Side-chain preferences of a minibinder against a Streptomyces DUF6415 protein

The target was a DUF6415 family natural product biosynthesis protein from Streptomyces.

Target sequence: MSGAHTVLHDPHGLLDAELPLDRAPYEALVTAVLAWQNPNLTPGDFEQIALQLTGHARAVAADVQRHAAALPKNDGRGALAEVILREAAGRLSQPIQGTAHCAQNRARLVRALYERLDRLTEALPAAP

Starting binder sequence: SLSKEEQLEAAIKHFRKVYRLMAKKEGKMDEKAFEKFLKELYKTGNPLLMFIKFLRYMYEVFNN

Predicted complex (target, then binder):
Amino acid sequence: MSGAHTVLHDPHGLLDAELPLDRAPYEALVTAVLAWQNPNLTPGDFEQIALQLTGHARAVAADVQRHAAALPKNDGRGALAEVILREAAGRLSQPIQGTAHCAQNRARLVRALYERLDRLTEALPAAP
Amino acid sequence: SLSKEEQLEAAIKHFRKVYRLMAKKEGKMDEKAFEKFLKELYKTGNPLLMFIKFLRYMYEVFNN
């Protein structure tokens, strides 16, 4: 039986690791997925979208972890990032289903990870 | 935030990057056919449908 990865060989975002993190197309995808109004798509289509969002979410989560590790130890954003990353790992461990609901859950996760990344990369006053 | 047109162009730019990387890896580069496909893809005007059609195109080209 052909697996869920037959469209692309990179379900874990390895191609994204060779390129800069490409945020804009995935934010556009996230917006469209969350605005879903009963599109005529197959379960396989939804599964493939969820796979793309899962791979991207893992790449963003890695970026969140990297930025959090670079923060001064007295910066509380590191502790919050750890909580968010633990929640993301839990959600990403769930099986992908060929439903709009699954794709939307993945889309919300990508959005949440980018919101956290933005807080971690925000310019802050230097520590005393 | 990006306008709708800027979002669609960003998606096309991303698809071009992914295609070129995969086509080089697989030894199946046909930029003329792909760029023609991208022009039709842009006309859909919907990022979700663009992703779906792009993924279907990639499957057809690279999975025989």
């Amino acid at each position: 039986m052909s697996g869920a990865h037959t469209v692309l060989h990179d379900p874990h975002g390895l191609l994204d690791a060779e390129l800069p993190l490409d945020r804009a197309p995935y934010e556009a995808l996230v917006t469209a997925v969350l605005a879903w109004q009963n599109p005529n798509l197959t379960p396989g289509d939804f599964e493939q979208i969820a796979l793309q969002l899962t791979g991207h979410a893992r790449a963003v989560a890695a970026d969140v972890q990297r930025h959090a590790a670079a923060l001064p130890k007295n910066d509380g954003r590191g502790a919050l990032a750890e909580v968010i990353l633990r929640e993301a790992a839990g959600r990403l461990s769930q099986p992908i289903q060929g439903t709009a609901h699954c794709a939307q859950n993945r889309a919300r996760l990508v959005r949440a990870l980018y919101e956290r990344l933005d807080r971690l990369t925000e310019a802050l006053p230097a520590a005393p | 935030s990006l306008s709708k047109e800027e979002q669609l162009e960003a998606a096309i730019k991303h698809f071009r990057k992914v295609y070129r990387l995969m086509a080089k890896k697989e030894g199946k580069m046909d930029e003329k056919a792909f760029e023609k496909f991208l022009k039709e893809l842009y006309k859909t005007g919907n990022p979700l449908l663009m992703f779906i059609k792009f993924l279907r195109y990639m499957y057809e080209v690279f999975n025989n």

All structures and changes in binding described here were predicted by computation, not measured.

1. The predicted effect of Phe51Tyr, in the binder's third helix, was strongly detrimental to affinity. Phenylalanine had rested against target Pro25, Tyr26 and Leu29, whereas the tyrosine variant could not be placed reliably on the target. This largely nonpolar site may have been unable to accommodate a hydroxyl, which needs both room and a hydrogen-bond partner. The starting design was retained.

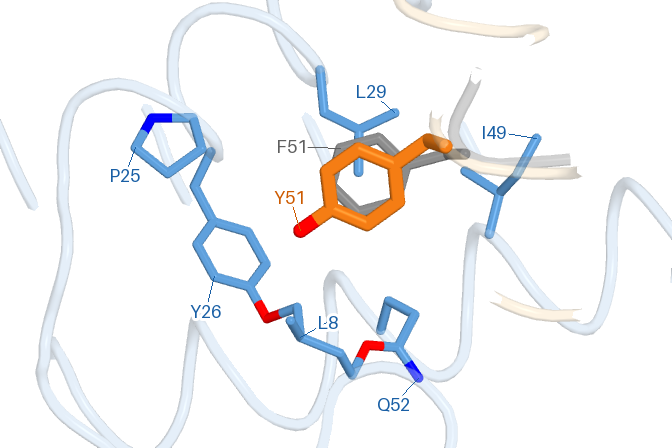
Binder Phe51Tyr, with the old side chain in gray, the new one in orange, and target residues including Pro25, Tyr26 and Leu29 in blue. In every panel, a dashed line is a polar contact in that particular model; the text counts only contacts that most of the models share.

2. Pro47Ile and Tyr59Gly, made together in helix 3, appeared to improve predicted binding. Isoleucine lay against target Ala28, as proline had. Tyrosine had only grazed target Val7, and glycine grazed Thr6 and Val7. These similar contacts did not explain the gain, and neither substitution could be credited alone. Both were carried forward in the best design so far.

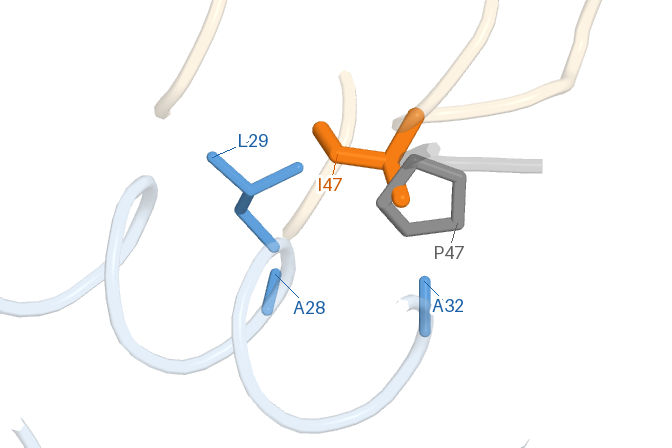
Binder Pro47Ile beside target Ala28, Leu29 and Ala32.

3. For the His14Ile variant, in helix 1, the computed strength of binding shrank sharply. Histidine had hydrogen-bonded to target Asp22 and Tyr26 while nestling against both and against Pro25. Isoleucine has no side-chain atoms able to form those bonds, which may be why no dependable bound structure emerged. Histidine stayed.

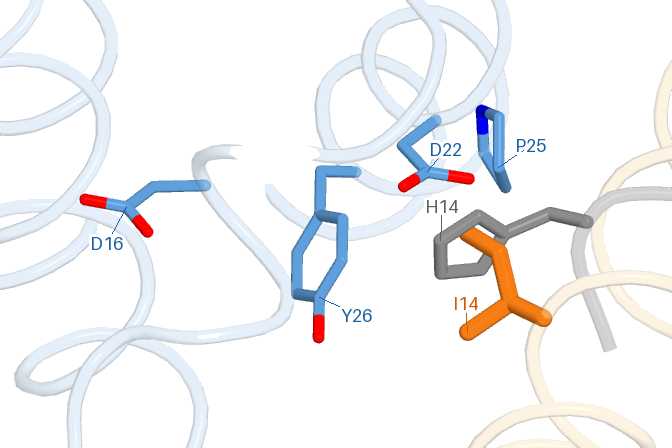
Binder His14Ile with target Asp22, Pro25 and Tyr26.

4. Under Arg56Asn, in helix 3, the interface was predicted to become much weaker. Arginine had formed a salt bridge with target Asp45, and with asparagine the binder's placement became uncertain. The shorter, neutral side chain may have cost an interaction that mattered in this particular design. The variant was set aside.

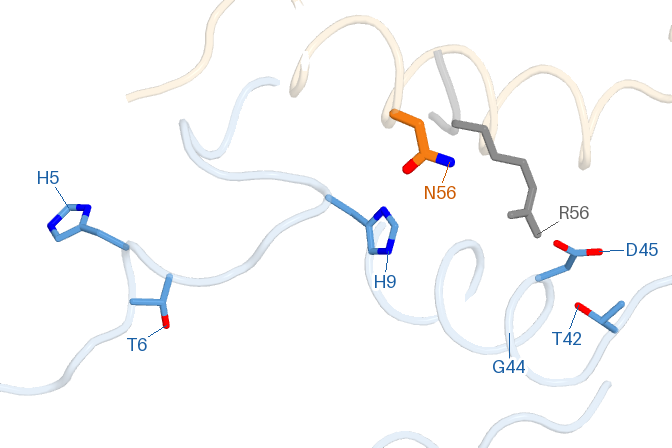
Binder Arg56Asn near target Thr42, Gly44 and Asp45.

5. His14Leu was flagged in the prediction as probably far looser than the best design so far. Leucine preserved histidine's packing against target Pro25 and Tyr26, but not its hydrogen bonds to Asp22 and Tyr26. The binder also shifted, parting its Leu21 from target Leu15 and its Ile52 from target Asp45. Nonpolar packing alone seemed insufficient here, and histidine was kept.

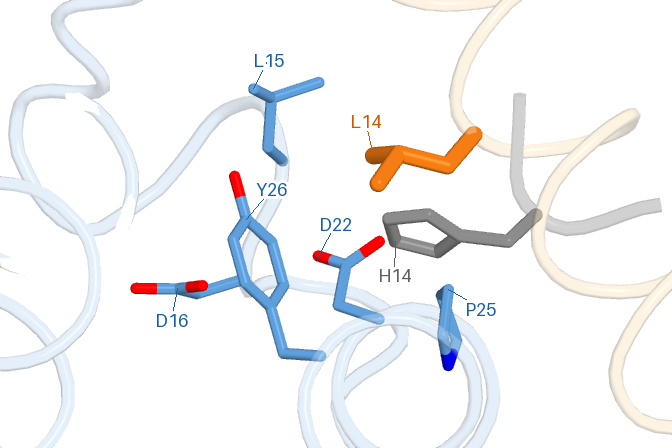
Binder His14Leu among target Leu15, Asp22, Pro25 and Tyr26.

6. Given Ala10Ile, in helix 1, modelled binding dropped steeply. Alanine had only brushed target Ala24 and Pro25. Isoleucine pressed against both, but binder His14 lost its hydrogen bond to target Tyr26. A bulky, branched residue one turn from the histidine probably disturbed its alignment, so the added contact came at a price. Alanine remained.

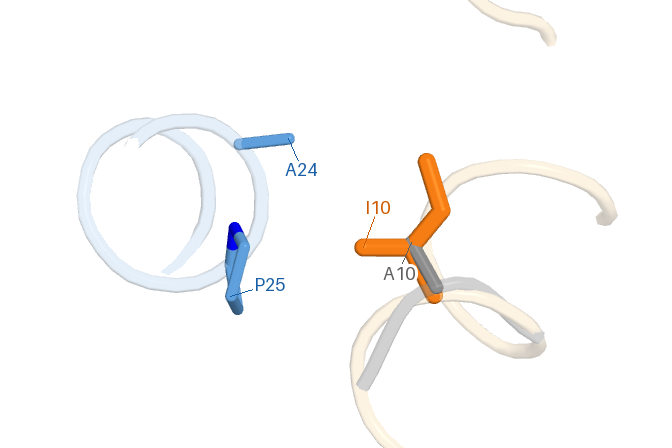
Binder Ala10Ile opposite target Ala24 and Pro25.

7. The expected effect of Arg56Leu on affinity was severely detrimental. The salt bridge to target Asp45 disappeared, and leucine found no lasting contact in its place. A hydrocarbon side chain presumably had little to offer beside that carboxylate, and the substitution was dropped.

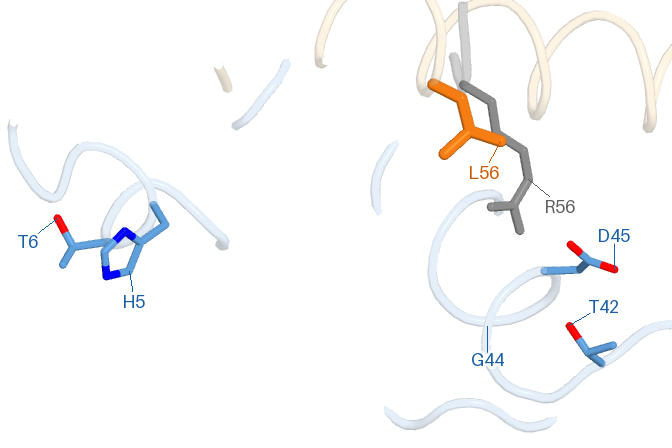
Binder Arg56Leu with target Thr42, Gly44 and Asp45.

8. Ile52Asn, in helix 3, appeared to impair predicted binding greatly. Isoleucine had fitted against target Leu41, Asp45 and Ile49, while asparagine yielded no trustworthy model of the complex. Burying an amide means stripping away its water, a cost that target Leu41 and Ile49 probably could not repay. Isoleucine was retained.

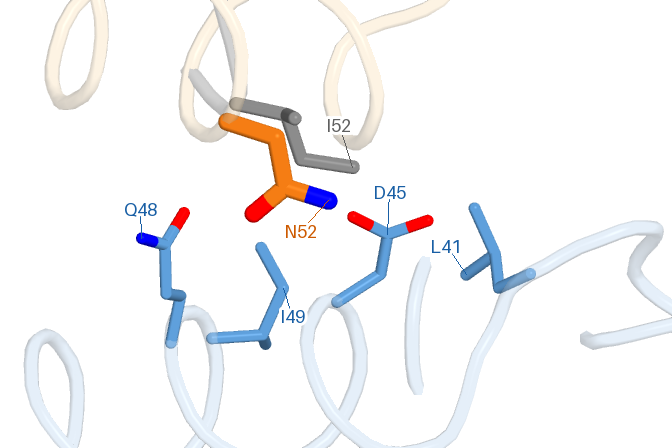
Binder Ile52Asn among target Leu41, Asp45, Gln48 and Ile49.

9. For the Arg56Tyr variant, the predicted strength of binding shrank. In place of the salt bridge, tyrosine hydrogen-bonded to the side chain and backbone of target Asp45 and leaned on Gln48. Binder Leu21 and Met22 also gained contact with target Leu14, while Leu21 left target Leu15. The new interactions apparently did not make up for those lost, and arginine stayed.

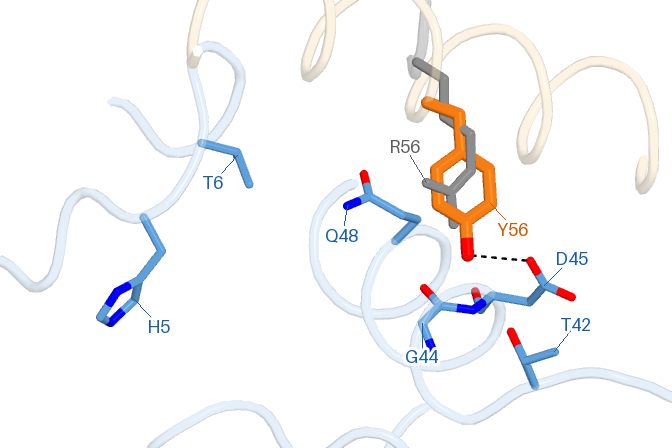
Binder Arg56Tyr beside target Gly44, Asp45 and Gln48.

10. Under Lys17Tyr, in helix 1, the interface was expected to weaken. Tyrosine maintained lysine's contact with target Leu19 but could not form its salt bridge to Asp22. Binder His14 also lost its hydrogen bond to target Tyr26, and binder Leu55 its contact with target Gln48. The charge pair may have helped to hold this region in register. Lysine was kept.

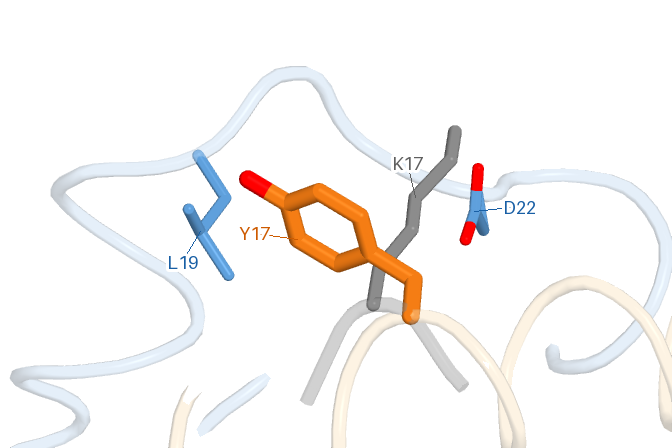
Binder Lys17Tyr with target Leu19 and Asp22.

11. Leu21Val, in helix 1, was flagged as probably indistinguishable in predicted affinity from the best design so far. Leucine had touched target Leu15 and Glu18, whereas the shorter valine reached only Leu15. This suggested that packing against Glu18 contributed little. With no gain, the substitution was not carried forward.

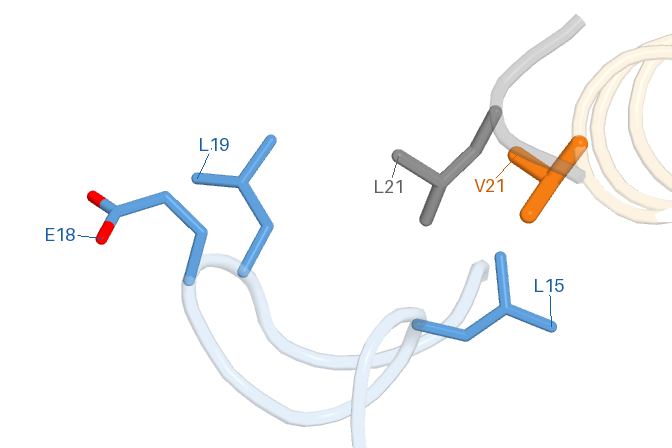
Binder Leu21Val near target Leu15, Glu18 and Leu19.

12. Given Phe51Ser, computed binding fell a long way. The ring that had covered target Pro25, Tyr26 and Leu29 was gone, and no bound arrangement could be assigned with confidence. Since both a larger and a smaller polar residue had fared badly, the site seemed to prefer a well-fitted nonpolar one. Phenylalanine remained.

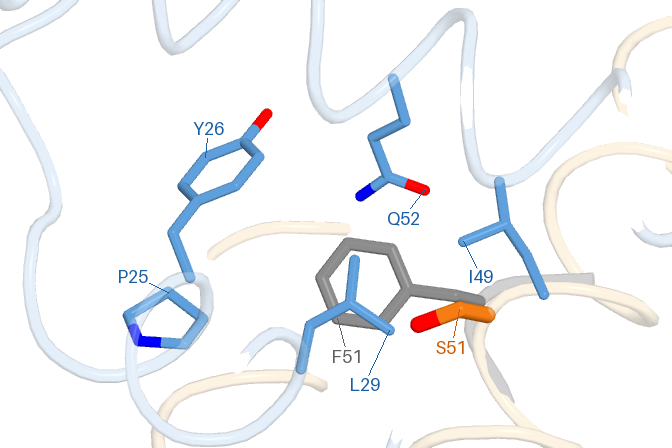
Binder Phe51Ser facing target Pro25, Tyr26 and Leu29.

13. The modelled effect of Gly59Trp, in helix 3, was detrimental to affinity. Glycine had scarcely reached target Thr6 and Val7, while tryptophan settled against Val7 and Leu8. The contacts did not account for the loss, but they showed that more packing need not mean a better prediction. Glycine was retained.

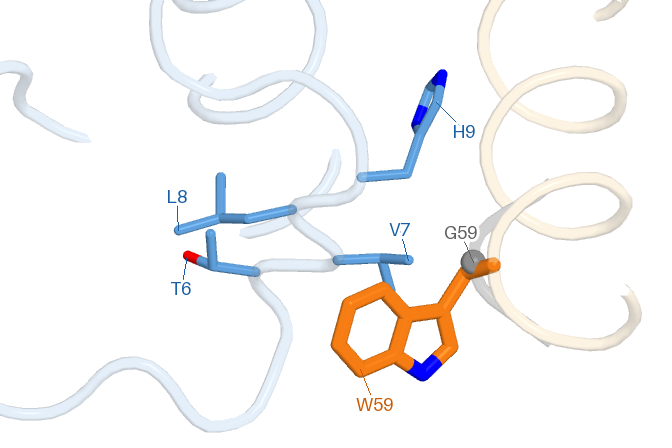
Binder Gly59Trp alongside target Thr6, Val7, Leu8 and His9.

14. His14Lys appeared to impair predicted binding severely. Although lysine could in principle pair with target Asp22, the variant had no reliable binding position. Together with the isoleucine and leucine results, this suggested that the site needed histidine's compact polar ring, which had bonded to both target Asp22 and Tyr26. Histidine again stayed.

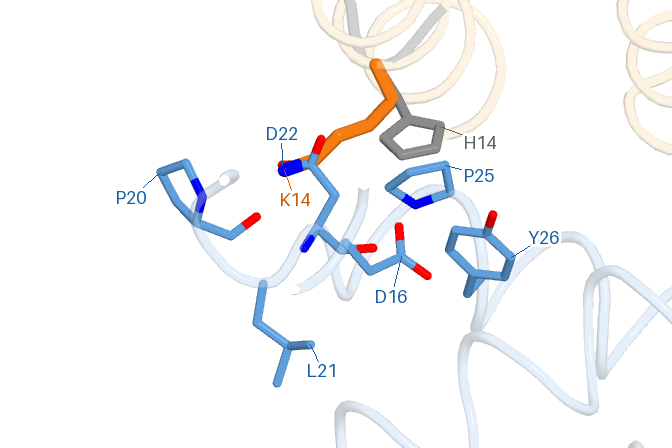
Binder His14Lys, superimposed on the earlier design's pose, with target Asp22, Pro25 and Tyr26.

15. For the Leu55Ala variant, in helix 3, the predicted strength of binding grew. Leucine had lain against target Gln48 and Gln52, and alanine kept only the Gln48 contact. However, the backbone of binder Phe51 gained a hydrogen bond to target Gln52. Trimming the side chain may have given that glutamine room to approach the helix. This variant became the best design so far.

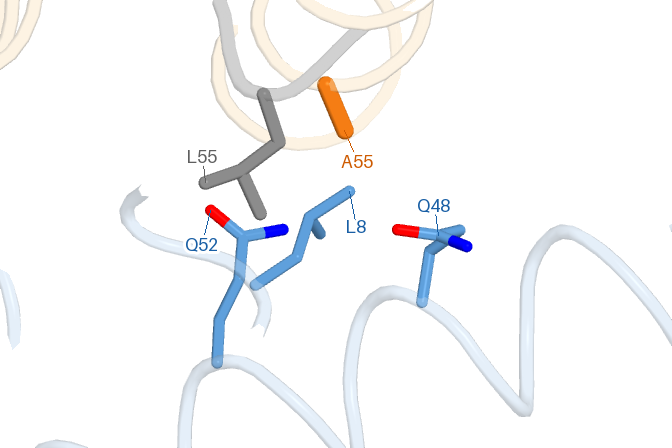
Binder Leu55Ala with target Leu8, Gln48 and Gln52.

16. Under Leu48Val, in helix 3, the interface was predicted to become stronger. Valine met target Trp36 and Ile49, just as leucine had. Elsewhere, binder Ile47 gained contact with target Leu29, and binder Ala55 drew away from target Gln48. The smaller hydrophobic residue may have let the helix seat more favorably. The substitution was carried forward.

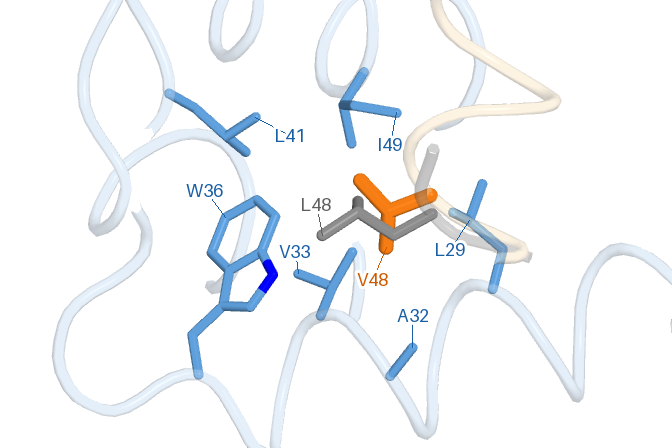
Binder Leu48Val among target Leu29, Trp36, Leu41 and Ile49.

17. Arg56Glu was flagged as probably level with the best design so far in computed affinity. Glutamate gave up the salt bridge to target Asp45 and made no persistent contact, while binder Met58 gained one with target Leu8. The contacts did not explain why charge reversal was tolerated when earlier replacements were not. The design now carried Ala55 and Val48 and may have depended less on this position, but that was not tested directly. Arginine was kept.

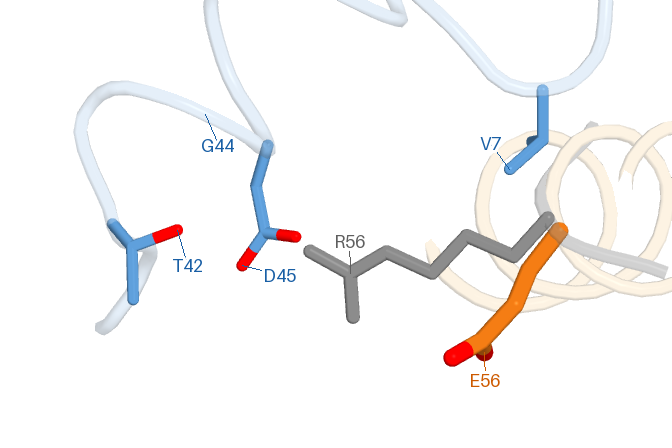
Binder Arg56Glu near target Thr42, Gly44 and Asp45.

18. Given Phe51Ser together with Asn63Tyr, in the binder's C-terminal loop, predicted binding dropped. Serine retained the backbone hydrogen bond to target Gln52 but lost the ring's packing against Pro25, Tyr26, Leu29 and Gln52. Tyrosine lay against target Val7 and Leu8, where asparagine had only skimmed Thr6. Target Leu8 also gained a backbone-to-backbone hydrogen bond with binder Ala55 and contact with binder Met58, while binder Ile52 left target Leu41. The decline was milder than for Phe51Ser alone, but the parent design differed, so Asn63Tyr could not be credited. Neither substitution was kept.

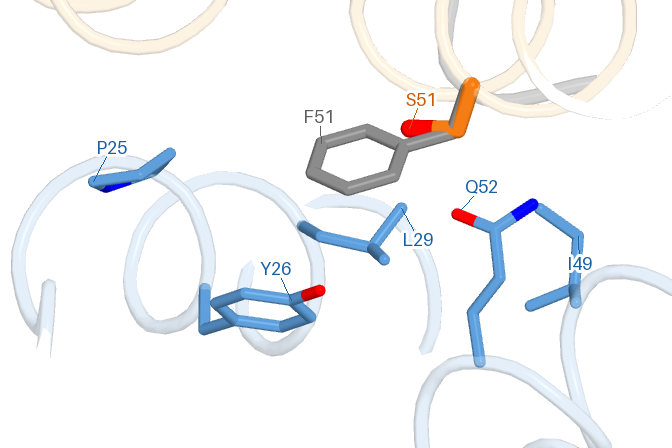
Binder Phe51Ser with target Pro25, Tyr26, Leu29 and Gln52.

The best design overall was variant 16, which combined Pro47Ile, Leu48Val, Leu55Ala and Tyr59Gly. Its interface was modelled with confidence, and its predicted binding ranked far above that of the starting design.

Final binder sequence: SLSKEEQLEAAIKHFRKVYRLMAKKEGKMDEKAFEKFLKELYKTGNIVLMFIKFARYMGEVFNN

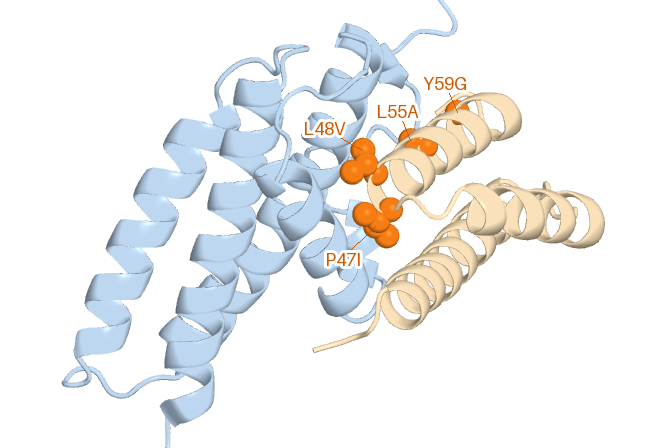
The whole final complex, with the target in pale blue, the binder in pale orange and the side chains that differ from the start as orange spheres.

On binder helix 1, the predictions favored His14, bonded to target Asp22 and Tyr26, supported by a positive Lys17 paired with Asp22. They preferred small alanine to isoleucine at position 10, and accepted either leucine or valine at position 21, against target Leu15.

On binder helix 3, they favored a nonpolar face: Phe51 against target Pro25, Tyr26 and Leu29, Ile52 against target Leu41 and Ile49, and a compact Val48 against target Trp36 and Ile49. Alanine was preferred at position 55, plausibly to leave room for target Gln52. Binder Ile47 and Gly59 were supported as a pair. Arginine, opposite target Asp45, was the safest choice at position 56, although the best design tolerated glutamate there.

The predictions argued against replacing binder His14, removing the charge at position 17, putting polar side chains at 51 or 52, and adding bulk at 10 or 59. Overall, they favored preserving the polar anchor and the hydrophobic face, with smaller side chains at 48 and 55 flanking Phe51.